# Mutating a minibinder against a YprB ribonuclease H-like domain

The binder covers a surface of loops and short stretches of helix and strand, where exposed aromatic side chains lie among arginines and aspartates. That surface belongs to the target, a YprB ribonuclease H-like domain-containing protein from Chloroflexota.

Target sequence: MLKTLVFDLETKNLAREVGGWSNIDKLGLAAAVLLHVETGEVLRYVEQDASDLIAQLLKADRVVGFNVVRFDYVVLRPYGLSLNPDLINKSIDILDHLYQYLGFRLSLNNLAEATLNETKSADGIIAVQWFRDGKIDQVLDYCEQDVRVTYRLWEFGRENGHVKYRDRDFRLQRVPVSW

Starting binder, 64 residues: QEAEAARERRKRRAVRLLRRQGYSERDARFIVENFNGEEWDEDNLRDYIKVFPDELPKPPRPPQ

Predicted complex (target, then binder):
């Protein structure tokens, strides 16, 4: 049986607070969530659990995420995650897949609204504030929401052969996917 | 509300930055709406463009 994990994390800091987007590896891990697709199990991690999180990512057959190659894996580098070809090759980074086909970025919100009729209610700024206030359960809940949206978007693409987005003219567009 | 108005002001400033980079108003607004960075402010976006120039559509040629 394959082991497929849908993955997202939340950071301790904003990019601006650590000197900019060249310092993603300085953002710090606040929380992470894994969804084991085949079992439905949800696994929650905080910073002290980083080695266990990394072990799960390395053992998985596939890792599904949104912008994980350029962001999440870089955040985890100081905690021991190596960006080797095996990890990259088993990763289904939805943003990267769509970017390679389209030539521009799409937000998870655009994709979720167009494809799933779902709207996210919070942003990363509030998650960082929750972390600073010691509200770790809210950070984990927010992270889990993103994981579940990412999962549903990935499943829609698998089942339908495409996902949808709103273009520059707010017209609904389909983009083929083969993940 | 005041918070939503503040976000809209930051978005407008980011759009102006992208327009100075050569994007049309339409494209600049699309980029800002699809930028999954932390906030829509000009300095954050300018830094992002510097670090990841390949993640945004190429701007059109400057007007003659």
């Amino acid at each position: 049986m394959l082991k497929t994990l849908v993955f997202d994390l939340e950071t301790k800091n904003l990019a601006r607070e650590v000197g900019g987007w060249s310092n993603i590896d300085k953002l710090g891990l606040a929380a992470a969530v894994l969804l084991h697709v085949e079992t439905g199990e949800v696994l929650r991690y905080v910073e002290q659990d980083a080695s266990d999180l990394i072990a799960q990512l390395l053992k998985a057959d596939r890792v599904v995420g949104f912008n994980v190659v350029r962001f999440d894996y870089v955040v985890l580098r100081p905690y021991g995650l190596s960006l080797n070809p095996d990890l990259i090759n088993k990763s289904i980074d939805i943003l990267d897949h769509l970017y390679q086909y389209l030539g521009f970025r799409l937000s998870l919100n655009n994709l979720a609204e167009a494809t799933l009729n779902e709207t996210k209610s919070a942003d990363g700024i509030i998650a960082v504030q929750w972390f600073r206030d010691g509200k770790i359960d809210q950070v984990l809940d927010y992270c889990e929401q993103d994981v579940r949206v990412t999962y549903r978007l990935w499943e829609f693409g698998r089942e339908n052969g495409h996902v949808k987005y709103r273009d520059r003219d707010f017209r609904l567009q389909r983009v083929p996917v083969s993940w | 509300q005041e918070a939503e108005a503040a976000r809209e002001r930051r978005k407008r400033r980011a759009v102006r930055l992208l327009r100075r980079q050569g994007y049309s108003e339409r494209d600049a607004r699309f980029i800002v709406e699809n930028f999954n960075g932390e906030e829509w402010d000009e300095d954050n976006l300018r830094d992002y463009i510097k670090v990841f120039p390949d993640e945004l559509p190429k701007p059109p040629r400057p007007p003659q």

The binder's second helix lies against target F104, L106 and R168. Its third helix and the flanking loops surround target W21, and its tail offers acidic side chains to target R70 and R105.

Every structure and effect on binding here comes from computation, not experiment. Each candidate is made from, and compared with, the incumbent, the best design so far. Mutations always refer to the binder.

## Candidate 1

In the N34H+G37P+Y48F variant, the predicted hold on the target is far weaker. No reliable pose emerges. N34 had hydrogen-bonded to target S107 and N110, and Y48 to target R105, while G37 only grazed target W21. Histidine changes the donor geometry and phenylalanine lacks the hydroxyl, so lost hydrogen bonds are a plausible cause.

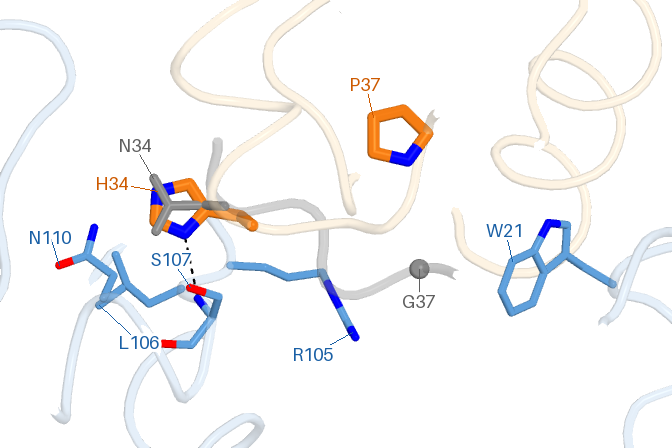
N34H and G37P near target W21, S107 and N110, with old side chains gray, new ones orange and target residues blue. Throughout, dashed lines are the polar contacts of just the one model drawn; the discussion ignores those that don't recur across predictions.

## Candidate 2

What R26V+F30Y does to predicted binding is reduce it. Valine cannot keep R26's salt bridge to target D169 and hardly reaches target R168. Y30 gains a hydrogen bond to the backbone of target R166 but leaves target F104, probably a poor exchange for aromatic packing.

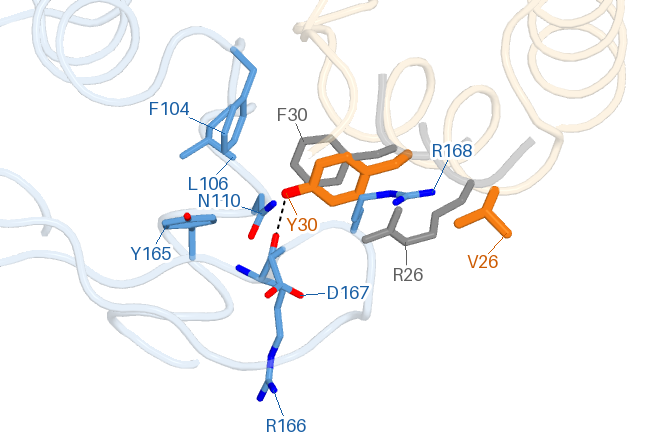
F30Y and R26V beside target F104, R166 and R168.

## Candidate 3

The N34T+E39Q+D43N variant is predicted to lose affinity. The shorter T34 stays beside target L106 but drops the hydrogen bonds to S107 and N110. Q39 trades a salt bridge with target R16 for hydrogen bonds to target T11 and A15, and position 43 remains off the interface. The pose also shifts, making blame hard to assign.

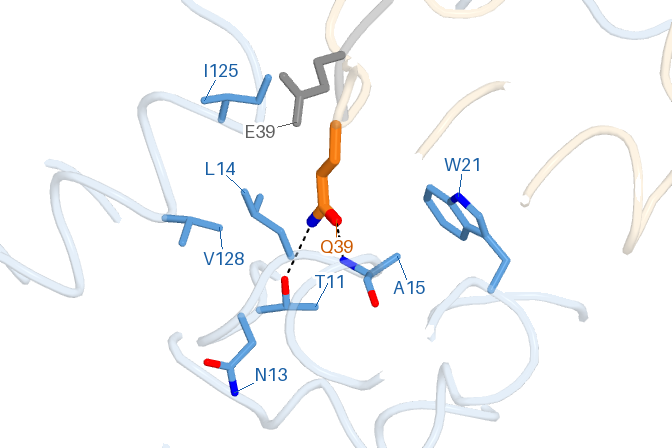
E39Q among target T11, L14 and A15.

## Candidate 4

The binder is changed by D27E+F52N+E55Y, with essentially no net effect on predicted binding. E27 keeps the salt bridge to target R168. N52 gives up packing against target W21 and I24 but hydrogen-bonds to target R70. Y55 replaces salt bridges with a hydrogen bond to R70 and packing against target L95, Y99 and R105. Gains and losses may cancel, and the starting design stays the incumbent.

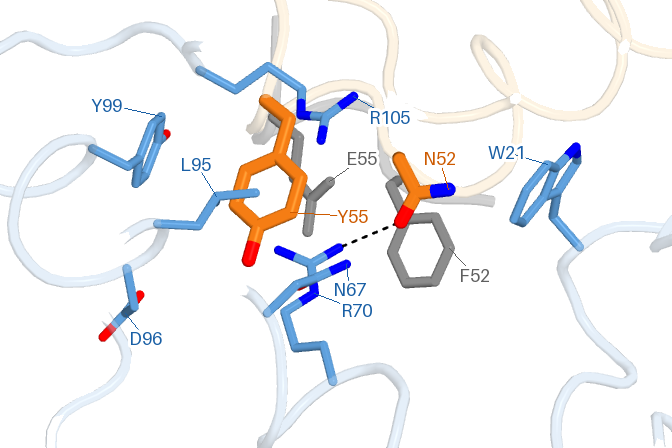
E55Y and F52N near target R70, Y99 and R105.

## Candidate 5

For R26F+E39Q+D47E, predicted affinity is compromised. E47 preserves the aspartate's contacts with target G20 and W21, but F26 and Q39 forfeit the salt bridges to target D169 and R16. The pose shifts and binder E38 leaves target L14 and W21, so the cost may be spread out.

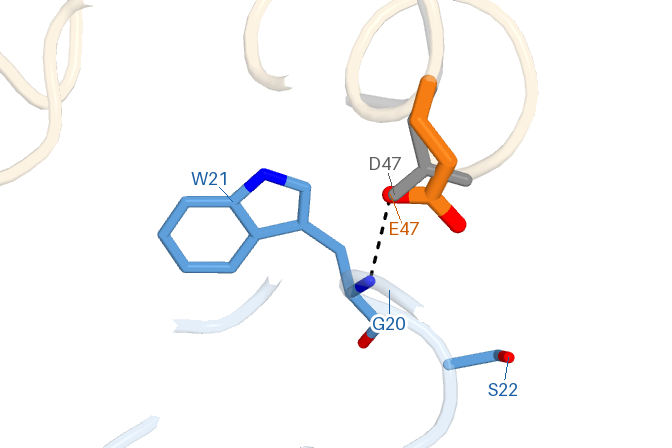
D47E beside target G20, W21 and S22.

## Candidate 6

With F30W+E39A+W40F, the modelled hold is weaker. The bulkier W30 still meets target F104 and R168 but loses D167. A39 cannot pair with target R16, and position 40 makes no lasting contact either way. Binder R7 also loses its salt bridge to target D123.

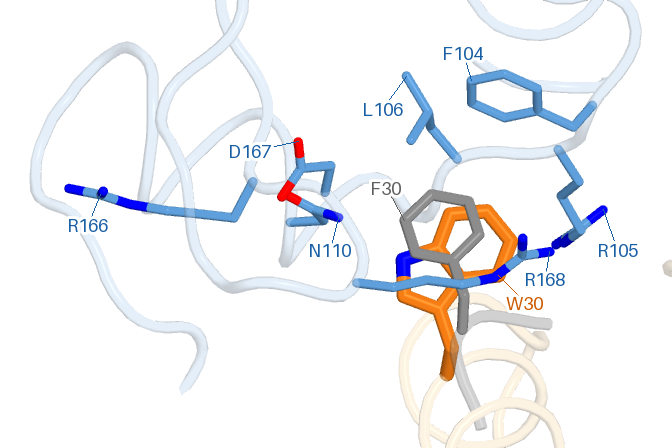
F30W among target F104, D167 and R168.

## Candidate 7

What G37P+E38Q+E39A does to predicted binding is improve it. In the loop after the second helix, P37 now rests against target D123. Q38 keeps the glutamate's packing with target L14 and W21 and its hydrogen bond to the A15 backbone, and adds I125. A39 lets go of the target, so the R16 salt bridge is dispensable here. A stiffer, less acidic loop may fit better near D123. This becomes the incumbent.

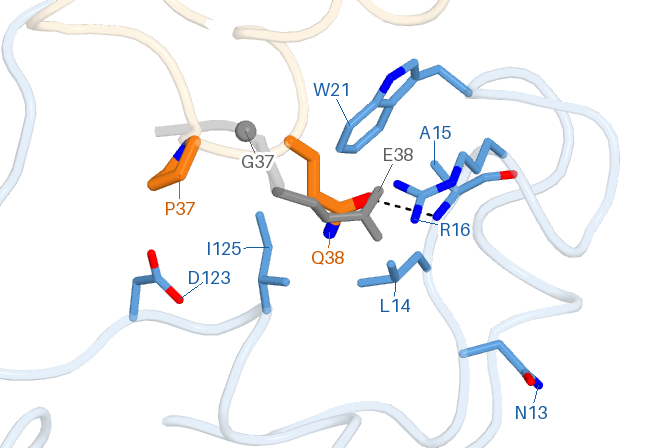
E38Q and G37P near target L14, W21, D123 and I125.

## Candidate 8

The F35Y+Q38V+D54L variant loses affinity in the prediction. Y35 adds a hydrogen bond to the backbone of target R105, but the short V38 abandons target L14, A15 and W21, touching D123 and I125. L54 loses the salt bridge to target R70 and the backbone hydrogen bond to Y99, and binder E55 parts from R70 too. These losses seem to outweigh the new bond.

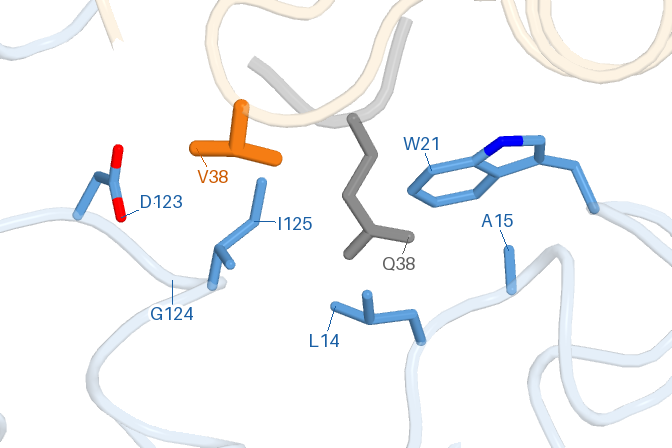
Q38V near target L14, W21, D123 and I125.

## Candidate 9

After R10K+F30A, what follows for predicted binding is severe impairment. The binder cannot be placed with confidence. R10 had only brushed target I125, whereas F30 lay against target F104, D167 and R168, so removing its ring is the likelier cause.

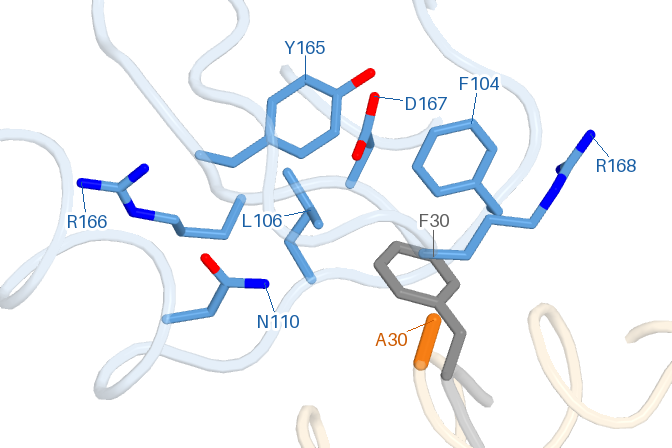
F30A near target F104 and R168, with the variant laid onto the earlier design's pose.

## Candidate 10

For R26S+D47L, predicted affinity is badly compromised. Again there is no dependable pose. Serine cannot reproduce R26's salt bridge to target D169, and leucine's side chain cannot hydrogen-bond to the backbone of target W21, as D47 did. Either loss could matter.

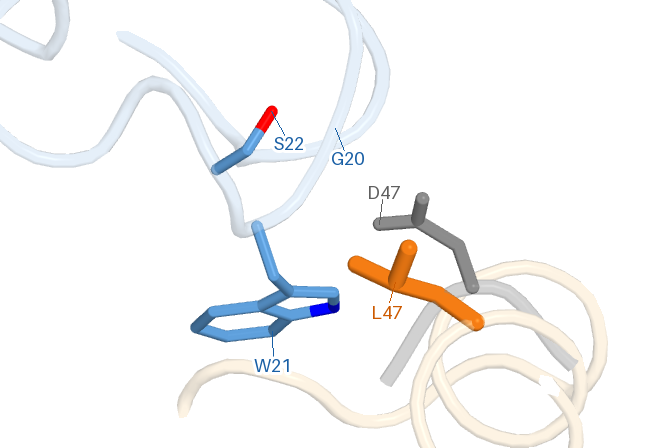
D47L near target G20 and W21, with the variant laid onto the earlier design's pose.

## Candidate 11

In the F30W+V51K+D54E variant, the computed hold is much weaker. W30 actually adds contacts, including hydrogen bonds to the backbone of target R166 and D167. But K51 keeps only target S22, leaving W21, and E54 loses target R70 and merely skims Y99. Keeping the charge at 54 does not ensure the salt bridge.

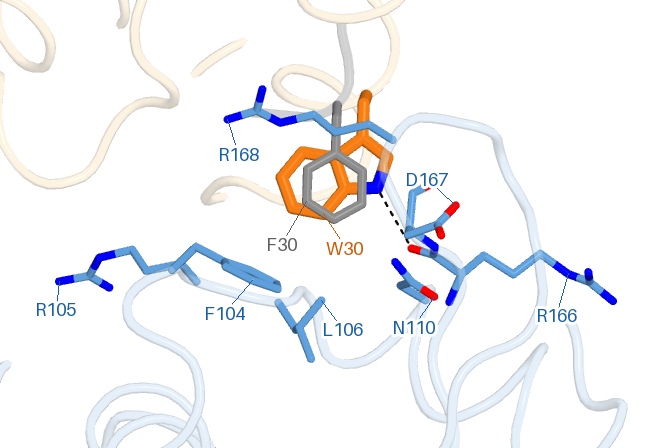
F30W beside target F104, L106, R166 and D167.

## Candidate 12

What F30W+V51S does to predicted binding is reduce it sharply. No convincing pose is found. Serine removes the nonpolar surface V51 laid against target W21, while tryptophan enlarges the ring beside target F104. Earlier W30 variants could still be placed, which casts some suspicion on V51S.

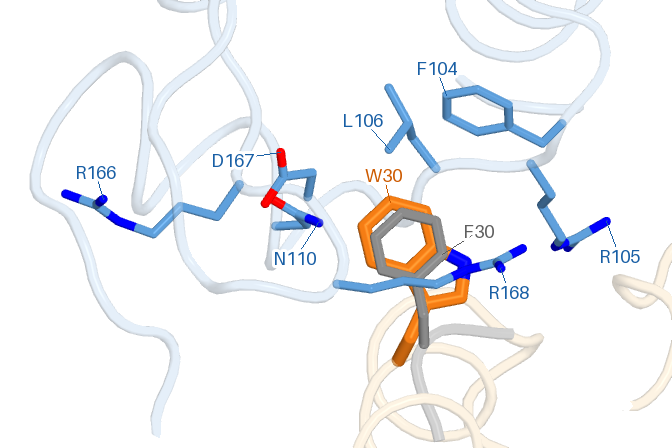
F30W near target F104, L106 and R168.

## Candidate 13

The P37E+D47H+D54I variant is expected to lose affinity. E37 puts a negative charge near target D123, where repulsion is likely. H47 touches target W21 and S22 but loses the backbone hydrogen bond, and I54 releases target R70 and Y99. The pose shifts, and binder V51 comes off W21.

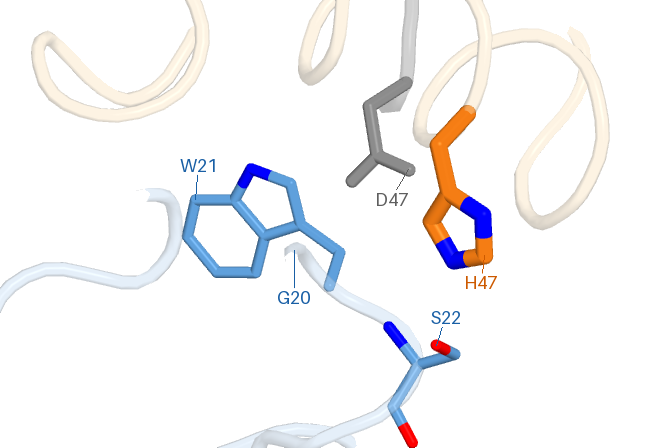
D47H beside target G20, W21 and S22.

## Candidate 14

The binder is changed by F35I+P60T, and predicted binding is enhanced. I35 gives up the phenylalanine's contact with target R105, and position 60 stays clear of the target, so direct contacts do not explain the gain. The binder may settle differently: F30 reaches target L106, E33 makes a backbone hydrogen bond to target S107, and N36 meets target W21, although Y48 loses its bond to R105 and F52 leaves target I24. This is the new incumbent.

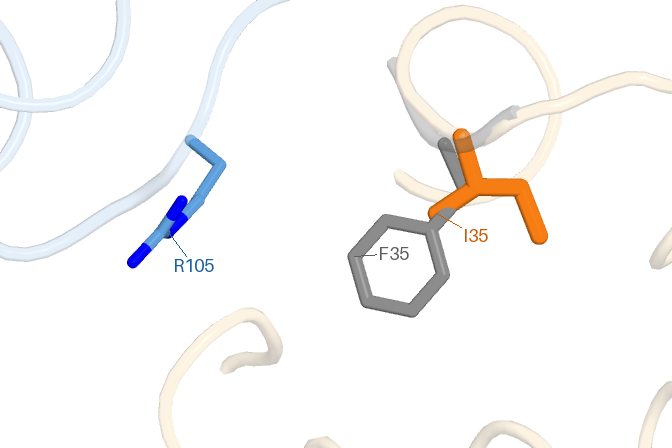
F35I beside target R105.

## Candidate 15

For A5E+N36S+N44D, predicted affinity is improved. D44, in the third helix, exchanges hydrogen bonds and packing with target W21 for contact with target R16. Its charge may suit that arginine, though no salt bridge appears. S36 only grazes W21 and target R105, E5 is off the interface, and binder Y48 regains its hydrogen bond to R105. All three mutations are carried forward.

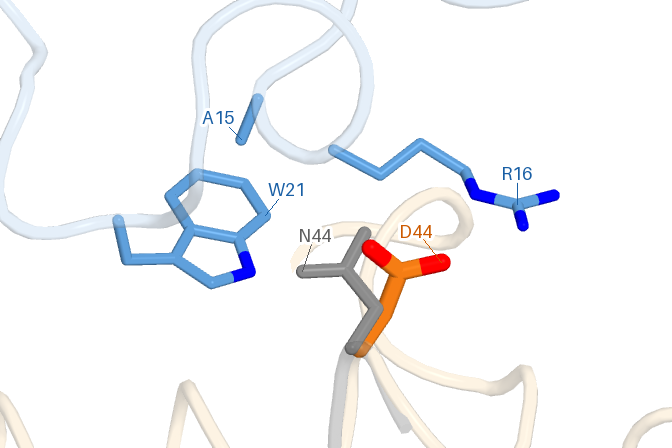
N44D near target A15, R16 and W21.

## Candidate 16

With A39L+D54E+E55P, the predicted hold is far weaker. L39 touches target W21, as A39 does in the incumbent. E54 retains only packing with target Y99, and P55 loses the salt bridges to target R70 and R105. Proline, lacking an amide hydrogen, also drops the backbone hydrogen bond with R105. The tail's lost anchoring probably explains the fall.

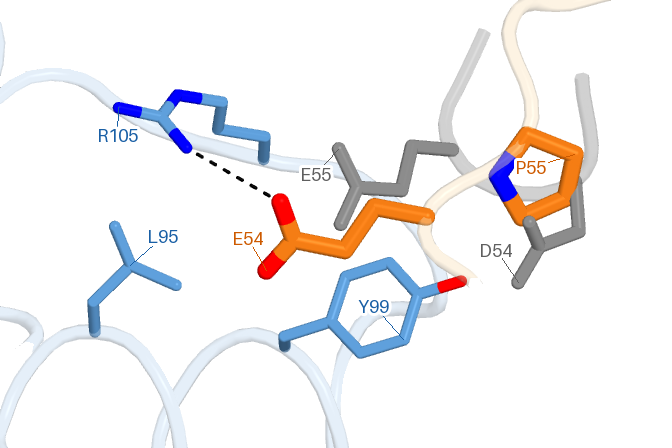
E55P and D54E near target Y99 and R105, with the old binder laid onto the new pose.

## Candidate 17

What F30I+E33L+E55D does to modelled binding is reduce it. L33 keeps its backbone bond to target S107 and adds contact with N110. D55 preserves the glutamate's interactions, although neighbouring D54 loses its salt bridge to target R70. I30 keeps target F104 and R168 but loses L106 and D167, suggesting that it fills the site less well than phenylalanine.

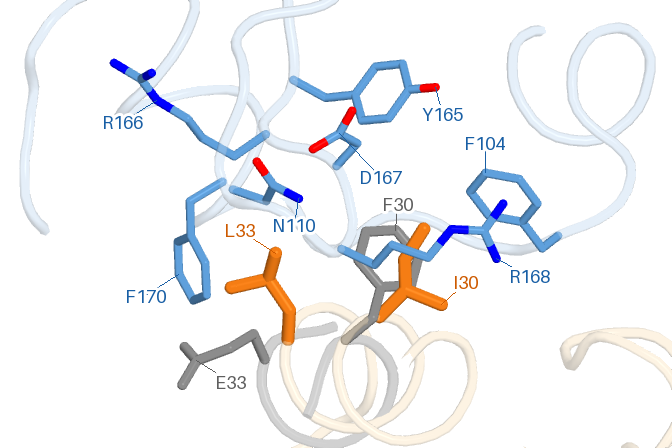
F30I and E33L near target F104, N110 and R168.

## What the target wants

The best design is candidate 15, carrying A5E+F35I+N36S+G37P+E38Q+E39A+N44D+P60T. It is predicted to bind far better than the start, with a confidently modelled interface.

Final binder: QEAEEARERRKRRAVRLLRRQGYSERDARFIVENISPQAWDEDDLRDYIKVFPDELPKPTRPPQ

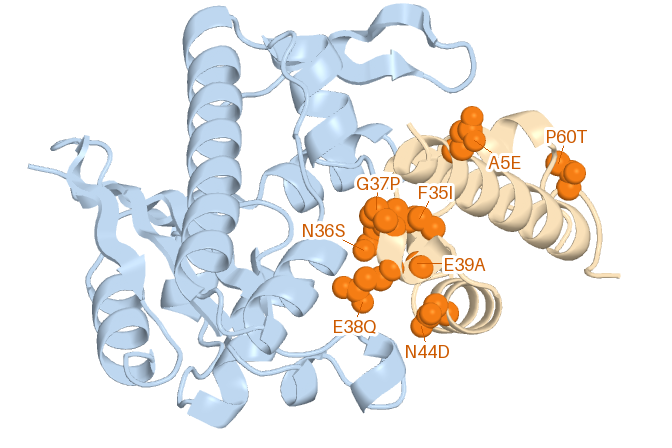
The final complex, with the target pale blue, the binder pale orange and side chains that differ from the start as orange spheres.

Because mutations came in groups, each position's preference is an inference. On the binder's second helix, the predictions favor phenylalanine at 30 against target F104, L106 and R168, asparagine at 34 for target S107 and N110, arginine at 26 for target D169, and an acid at 27 for R168. Every candidate that replaces R26, F30 or N34 fares worse.

Around target W21, they favor binder Q38, D47 with its hydrogen bond to the backbone, and the nonpolar surfaces of Y48 and V51. The accompanying P37, A39, I35 and D44 belong to the better combinations. In the tail, they favor aspartate at 54 for target R70, and at 55 a residue that engages R70 and R105, either glutamate or, in one combination, tyrosine.

The predictions argue against an acid at 37 near target D123, a polar or charged residue at 51, proline at 55, and even the conservative swap to glutamate at 54.